# Side-chain swaps in an antibody Fv directed at an EthD domain-containing protein

The starting design was an antibody Fv modelled with its loops against a largely helical surface of the target, an EthD domain-containing protein. All structures and binding effects described here came from prediction rather than experiment.

Target sequence: MIKVTVFYENEEGKSFDFDYYCNTHMPMVQERLTTFGMRYYNVEKGISDADPSAPPIYTAIGYLFFNDVDGVHEGFKTHGRELVGDVPNFTDISPKFLISELIA

Starting design: VH: QITLKESGPTLVKPTQTLTLTCTFSGFSLSTIGTAVSWIRQPPGKALEWLASIFSSDRKSNNPSLKSRLTVTKDTSKNQVVLTMTNMDPVDTATYYCARTVKINKVTPGFDIWGQGTLVTVSS VL: DIQMTQSPSSLSTSVGDRVTITCRASQDVNEFVAWYQQKPGKAPKLLIYAADELLSGVASRFSGSGSGTDFTFTISSLQPEDVATYFCQQAFVAPFTFGQGTKLEIK

The prefixes H: and L: mark the binder's heavy and light chains, and unprefixed residues belong to the target. Numbering is sequential along each chain and follows no antibody scheme.

Three acidic residues, L:Glu31, L:Asp52 and L:Glu53, formed salt bridges with Arg81, while L:Phe32 and L:Phe92 rested on Val84. H:Lys102 paired with Asp86, and H:Arg58 spanned two target loops, hydrogen-bonding to Ser15 and pairing with Asp92. Each trial modified the best design so far, termed the template.

## Trial 1: H:Lys105 to Tyr and H:Val106 to Glu

With these two CDR-H3 swaps, the binder was predicted to hold the target far less firmly. H:Lys105 had lain against Glu82, near the like-charged Arg32, and H:Val106 against Arg81. The variant could not be placed reliably, so contacts could not explain the loss.

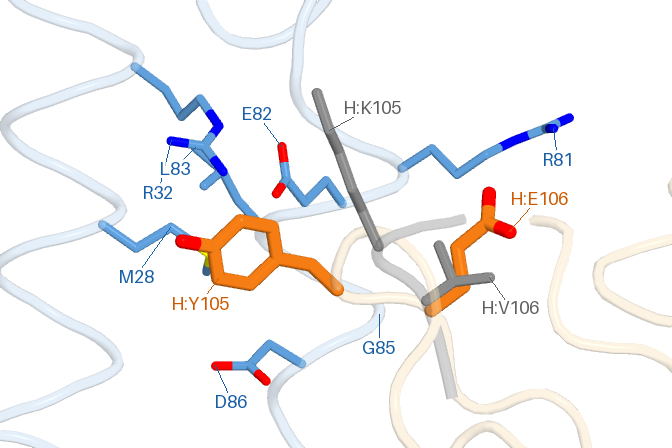
H:Lys105 to Tyr and H:Val106 to Glu, laid onto the template's pose near Arg32, Arg81 and Glu82, with old side chains gray, new ones orange and target residues blue. These views use one predicted model apiece and draw its polar contacts as dashes; a bond that most other predictions lack is treated as absent in the text.

## Trial 2: L:Asn30 to Tyr

With L:Asn30 changed to Tyr, the modelled association improved greatly. The CDR-L1 asparagine had only grazed Val84, whereas tyrosine packed against it, and L:Phe92 gained contact with Pro95. The aromatic ring probably covered this hydrophobic spot better than a short, polar amide. This variant became the template.

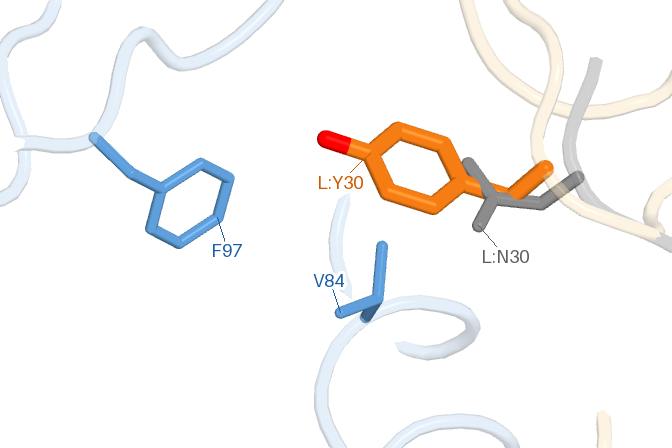
L:Asn30 to Tyr, with Val84 and Phe97.

## Trial 3: L:Tyr30 to Asn and L:Leu55 to Val

This pair was predicted to bind more loosely than the template. Asparagine gave up most of the Val84 contact, and L:Phe92 left Pro95. Neither residue at L:55 engaged the target steadily, making the lost tyrosine the likelier cause.

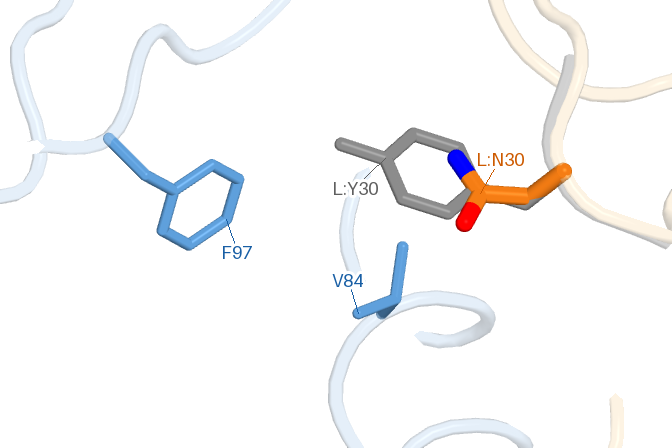
L:Tyr30 to Asn, with Val84 and Phe97.

## Trial 4: H:Gly33 to Asp and L:Val93 to Ile

Together, these swaps helped predicted binding. In CDR-H1, glycine had only brushed Asn89, while aspartate packed against Tyr20 and hydrogen-bonded to it, despite the nearby negative charge of Asp86. In CDR-L3, the larger isoleucine added Asp92 and Ile93 to valine's contact with Ser94. Either swap could have contributed, and both entered the template.

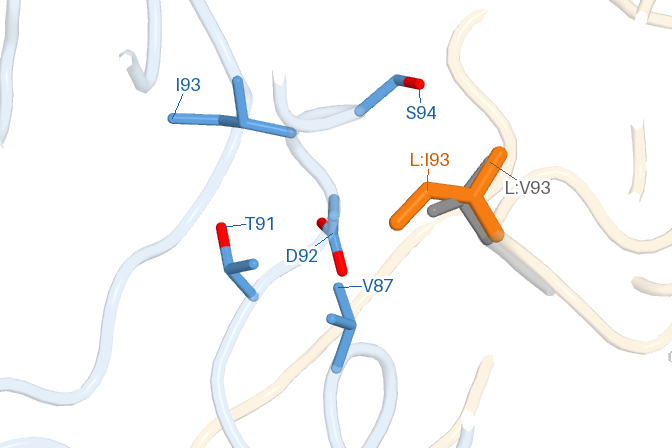
L:Val93 to Ile, with Asp92, Ile93 and Ser94.

## Trial 5: H:Lys102 to Leu, L:Tyr30 to Asn and L:Ala94 to Glu

With these three swaps, the computed hold on the target was much weaker, and no dependable pose emerged. They removed the charge paired with Asp86 and the ring on Val84, and put an acid where alanine had touched Asp92. Each was a plausible liability, but their effects were not separated.

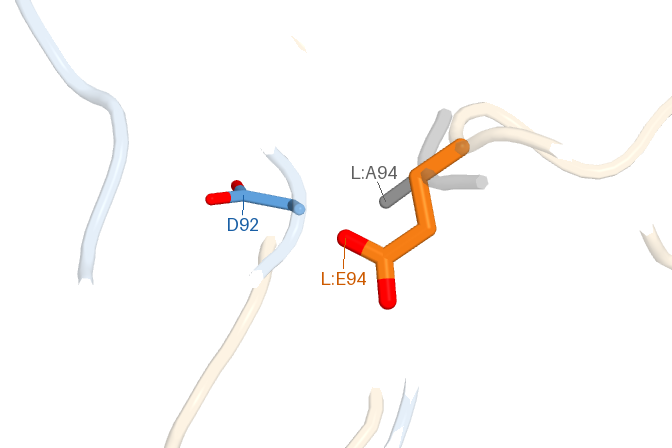
L:Ala94 to Glu, with Asp92.

## Trial 6: H:Phe54 to Met and H:Lys105 to Asn

With this pair, the modelled association deteriorated sharply. Methionine packed against Asn89, where phenylalanine had skimmed Pro88 and Asn89, and asparagine kept the Glu82 contact without a charge near Arg32. These local changes did not explain the result. The cost may have arisen elsewhere in CDR-H2, where H:Arg58 lost its Asp92 salt bridge and Ser15 packing, and H:Lys59 its backbone hydrogen bond to Ser15.

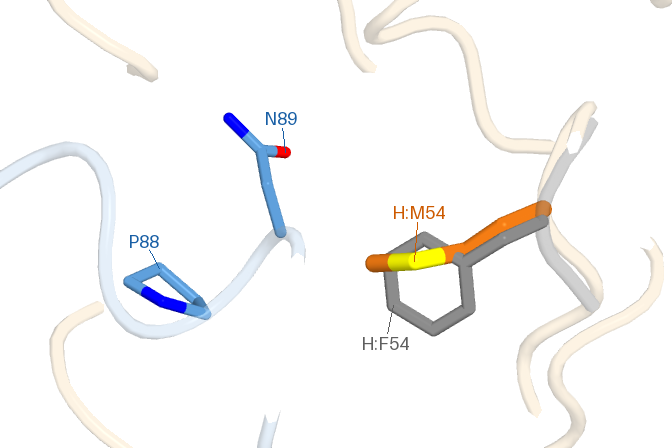
H:Phe54 to Met, with Pro88 and Asn89.

## Trial 7: H:Asp33 to Gly, L:Phe32 to Leu and L:Phe96 to Leu

This variant was computed to bind more loosely than the template. Each smaller residue surrendered a partner: Tyr20 at H:33, Arg81 at L:32 and Pro88 at L:96. H:Arg58 also lost its salt bridge. New hydrogen bonds from H:Thr107 to Gly85 and from L:Ala94 to Lys14 apparently did not compensate.

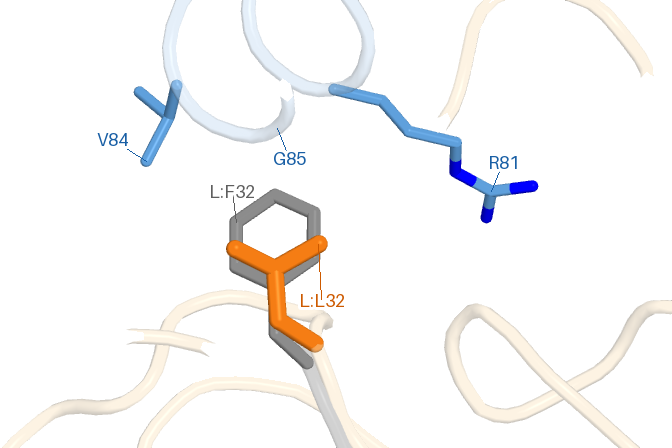
L:Phe32 to Leu, with Arg81, Val84 and Gly85.

## Trial 8: H:Ser56 to Phe, H:Lys59 to Asn and H:Ser60 to Asn

These CDR-H2 swaps hurt predicted binding. The original residues had hydrogen-bonded to Asp17, Ser15 and Asp92, respectively, while their replacements made glancing contacts at most. H:Ile32 and H:Asp33 also lost Tyr20. Small hydroxyl groups probably suited the two target aspartates better than bulkier side chains.

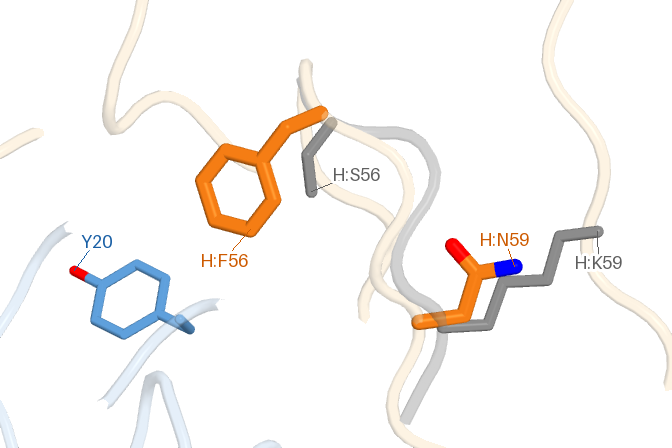
H:Ser56 to Phe and H:Lys59 to Asn, with Tyr20 and the old binder laid onto the new pose.

## Trial 9: H:Ile32 to Pro and L:Phe92 to Trp

With both swaps, the binder was predicted to hold the target less firmly. Proline lost isoleucine's packing against Tyr20 and Thr24. Tryptophan reached Val87 as well as Val84 and Pro95, but L:Ile93 parted from the target's Ile93, and L:Phe96 from Pro88.

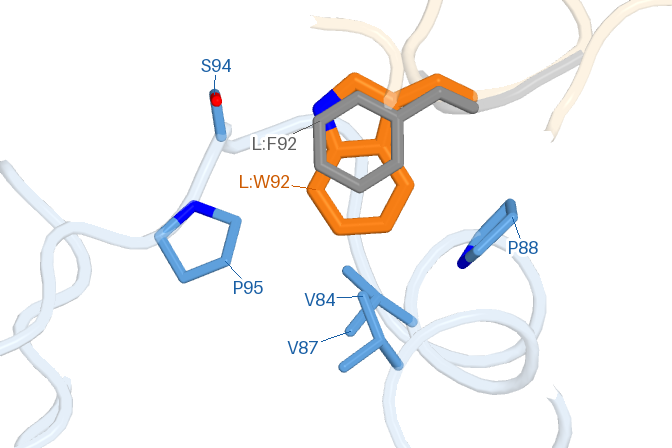
L:Phe92 to Trp, with Val84, Val87, Pro88 and Pro95.

## Trial 10: L:Phe92 to Trp

With L:Phe92 to Trp alone, the modelled association held about level. The larger ring again added Val87 while L:Ile93 lost the target's Ile93, possibly an even exchange. This pointed to proline as the liability in trial 9. The template stayed unchanged.

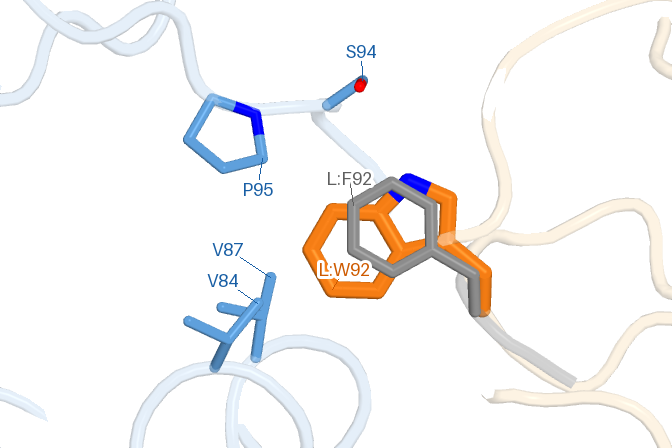
L:Phe92 to Trp, with Val84, Val87 and Pro95.

## Trial 11: H:Phe54 to Leu, H:Arg58 to Phe and H:Lys102 to Tyr

This combination was predicted to bind far more loosely than the template. H:Phe58 retained arginine's packing but neither its hydrogen bonds nor its Asp92 salt bridge. H:Leu54 and H:Tyr102 both lay against Asn89, the Asp86 salt bridge disappeared, and CDR-H1 lost Tyr20. Packing apparently could not replace charge pairing on this acidic stretch.

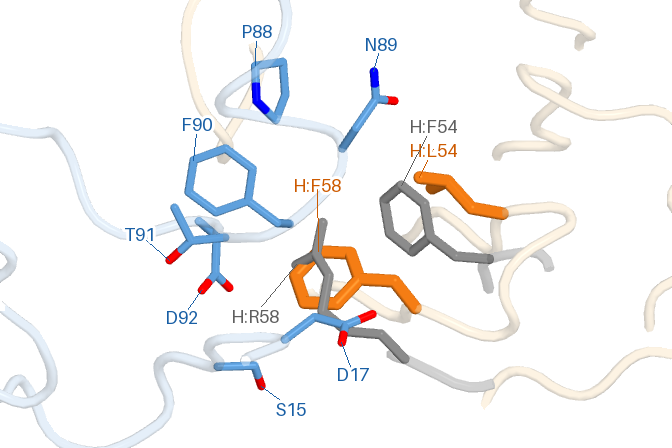
H:Arg58 to Phe and H:Phe54 to Leu, with Ser15, Asn89, Phe90 and Asp92.

## Trial 12: H:Ile32 to Pro

On its own, H:Ile32 to Pro hurt computed binding. The Tyr20 and Thr24 contacts vanished, as did the backbone hydrogen bond between H:Lys59 and Ser15. Proline probably lacked isoleucine's reach and may also have constrained the loop.

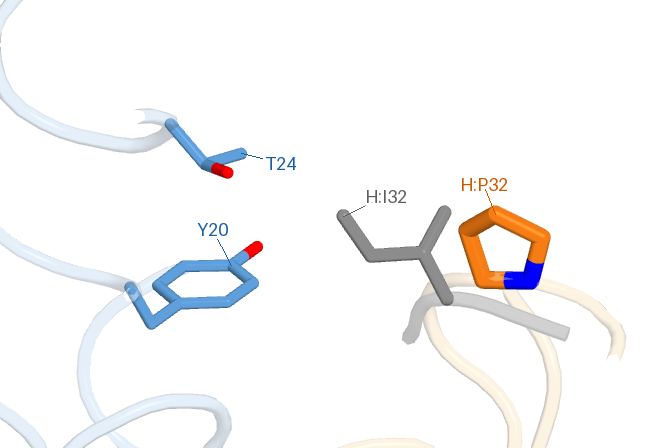
H:Ile32 to Pro, with Tyr20 and Thr24.

## Trial 13: H:Thr100 to Arg

With H:Thr100 changed to Arg, the binder was predicted to hold the target about as firmly. Threonine had made no lasting contact, whereas arginine reached from CDR-H3 to Pro88 and hydrogen-bonded to Asn89. Other residues in the loop gained packing, but H:Asp33 lost its hydrogen bond to Tyr20, perhaps offsetting the gains. The swap was not retained.

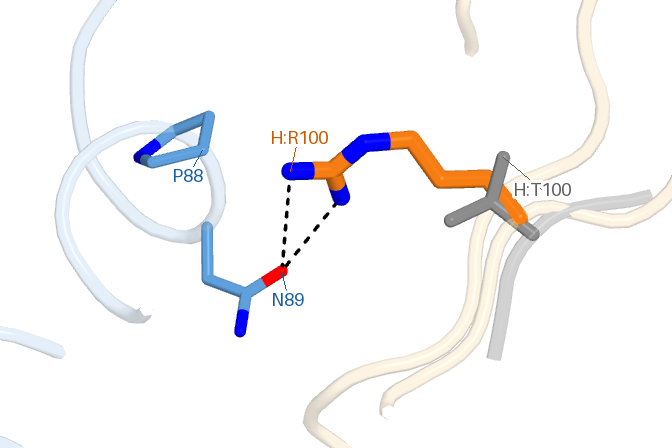
H:Thr100 to Arg, with Pro88 and Asn89.

## Trial 14: H:Ile32 to Pro and H:Thr100 to Arg

With the two combined, the modelled association was roughly maintained, and the template stood. Proline again abandoned Tyr20 and Thr24, while arginine engaged Pro88 and Asn89. Since proline alone had been detrimental, arginine appeared to compensate in this setting.

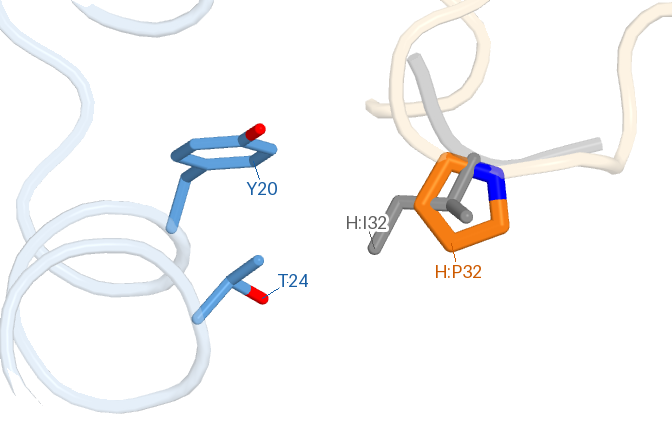
H:Ile32 to Pro, with Tyr20 and Thr24.

## Trial 15: H:Asp33 to Gly, H:Lys105 to Gly and L:Ile93 to Val

In predicted binding, this variant was nearly indistinguishable from the template, which was kept. Undoing trial 4 gave up most contact with Tyr20 at H:33 and left L:93 touching only Ser94. Removing the positive charge near Arg32, together with new H:Thr107 contacts to Gly85 and Pro88, may have balanced those losses.

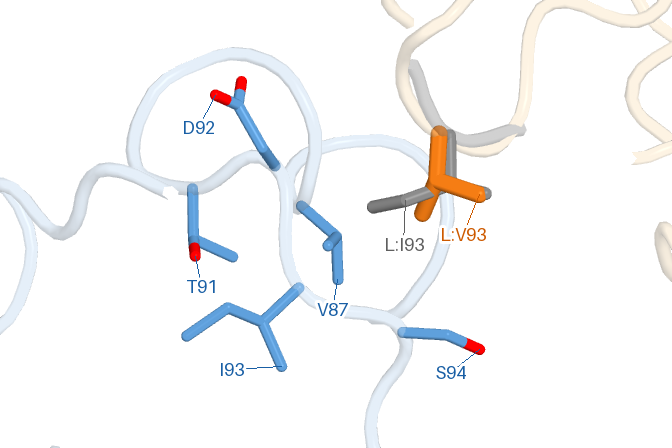
L:Ile93 to Val, with Asp92, Ile93 and Ser94.

## Trial 16: H:Thr100 to Arg, H:Pro108 to Val and L:Phe92 to Trp

These three swaps helped predicted binding and entered the template. Arginine added contact with Pro88 and tryptophan with Val87, while H:Arg58 and H:Thr107 gained hydrogen bonds to the backbones of Asn89 and Gly85, respectively. Neither residue at H:108 touched the target steadily. Arginine and tryptophan had each been neutral alone, so the gain may have reflected their combination, a CDR-H3 freed of proline, or both.

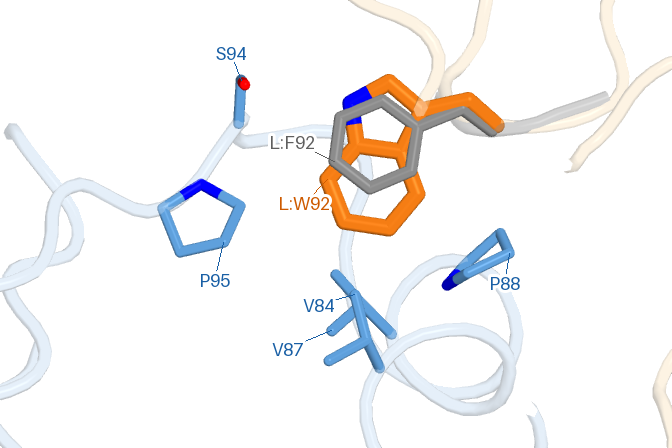
L:Phe92 to Trp, with Val84, Val87 and Pro95.

## Trial 17: L:Phe32 to Leu, L:Leu55 to Val and L:Trp92 to Phe

With these light-chain swaps, the computed hold on the target was about as firm, and the template was kept. L:Leu32 preserved contact with Arg81, Val84 and Gly85, L:55 stayed out of the interface, and L:Phe92 gave up only Val87. Smaller hydrophobic residues seemed adequate here, although H:Ser56 and H:Arg58 each lost a hydrogen bond while L:Ala50 gained one to Arg81.

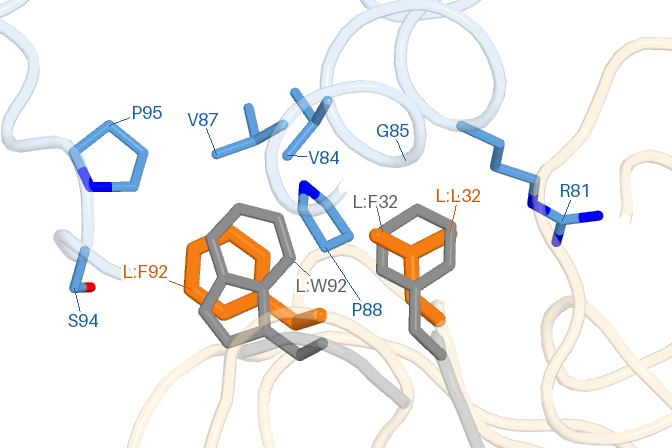
L:Trp92 to Phe and L:Phe32 to Leu, with Arg81, Val84, Val87 and Pro95.

## The final design and what the target favored

The best design came from trial 16 and was predicted to bind far better than the start. It carried L:Asn30 to Tyr, L:Phe92 to Trp, L:Val93 to Ile, H:Gly33 to Asp, H:Thr100 to Arg and H:Pro108 to Val.

Final design: VH: QITLKESGPTLVKPTQTLTLTCTFSGFSLSTIDTAVSWIRQPPGKALEWLASIFSSDRKSNNPSLKSRLTVTKDTSKNQVVLTMTNMDPVDTATYYCARRVKINKVTVGFDIWGQGTLVTVSS VL: DIQMTQSPSSLSTSVGDRVTITCRASQDVYEFVAWYQQKPGKAPKLLIYAADELLSGVASRFSGSGSGTDFTFTISSLQPEDVATYFCQQAWIAPFTFGQGTKLEIK

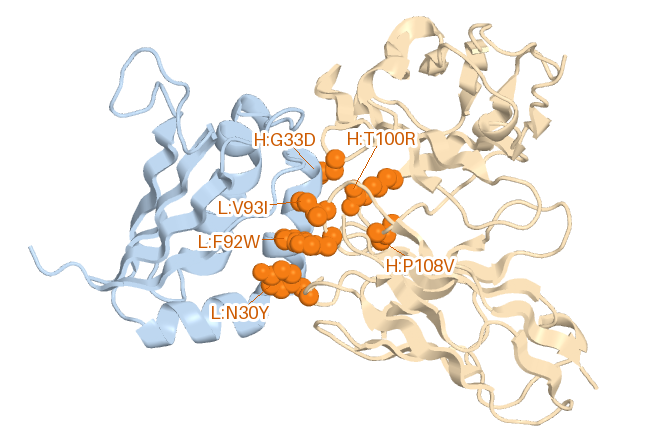
The final complex, with the target pale blue, the binder pale orange and side chains differing from the start as orange spheres.

The predictions favored hydrophobic cover around Val84, most clearly tyrosine at L:30, supported by either phenylalanine or tryptophan at L:92 and a nonpolar residue at L:32. Isoleucine at H:32 suited Tyr20 and Thr24. Combined swaps suggested that the target's aspartates needed positive or hydrogen-bonding partners: H:Arg58 and H:Ser60 for Asp92, H:Lys102 for Asp86 and H:Ser56 for Asp17. The acidic cluster around Arg81 remained in the final design but was never varied. H:Asp33 with L:Ile93, and H:Arg100 with H:Val108 and L:Trp92, were favored as groups.

The predictions argued against removing L:Tyr30, introducing proline at H:32 without compensation, and trading the polar CDR-H2 network for bulk. Acids at H:106 and L:94 also warranted caution, though each was tried only alongside other swaps.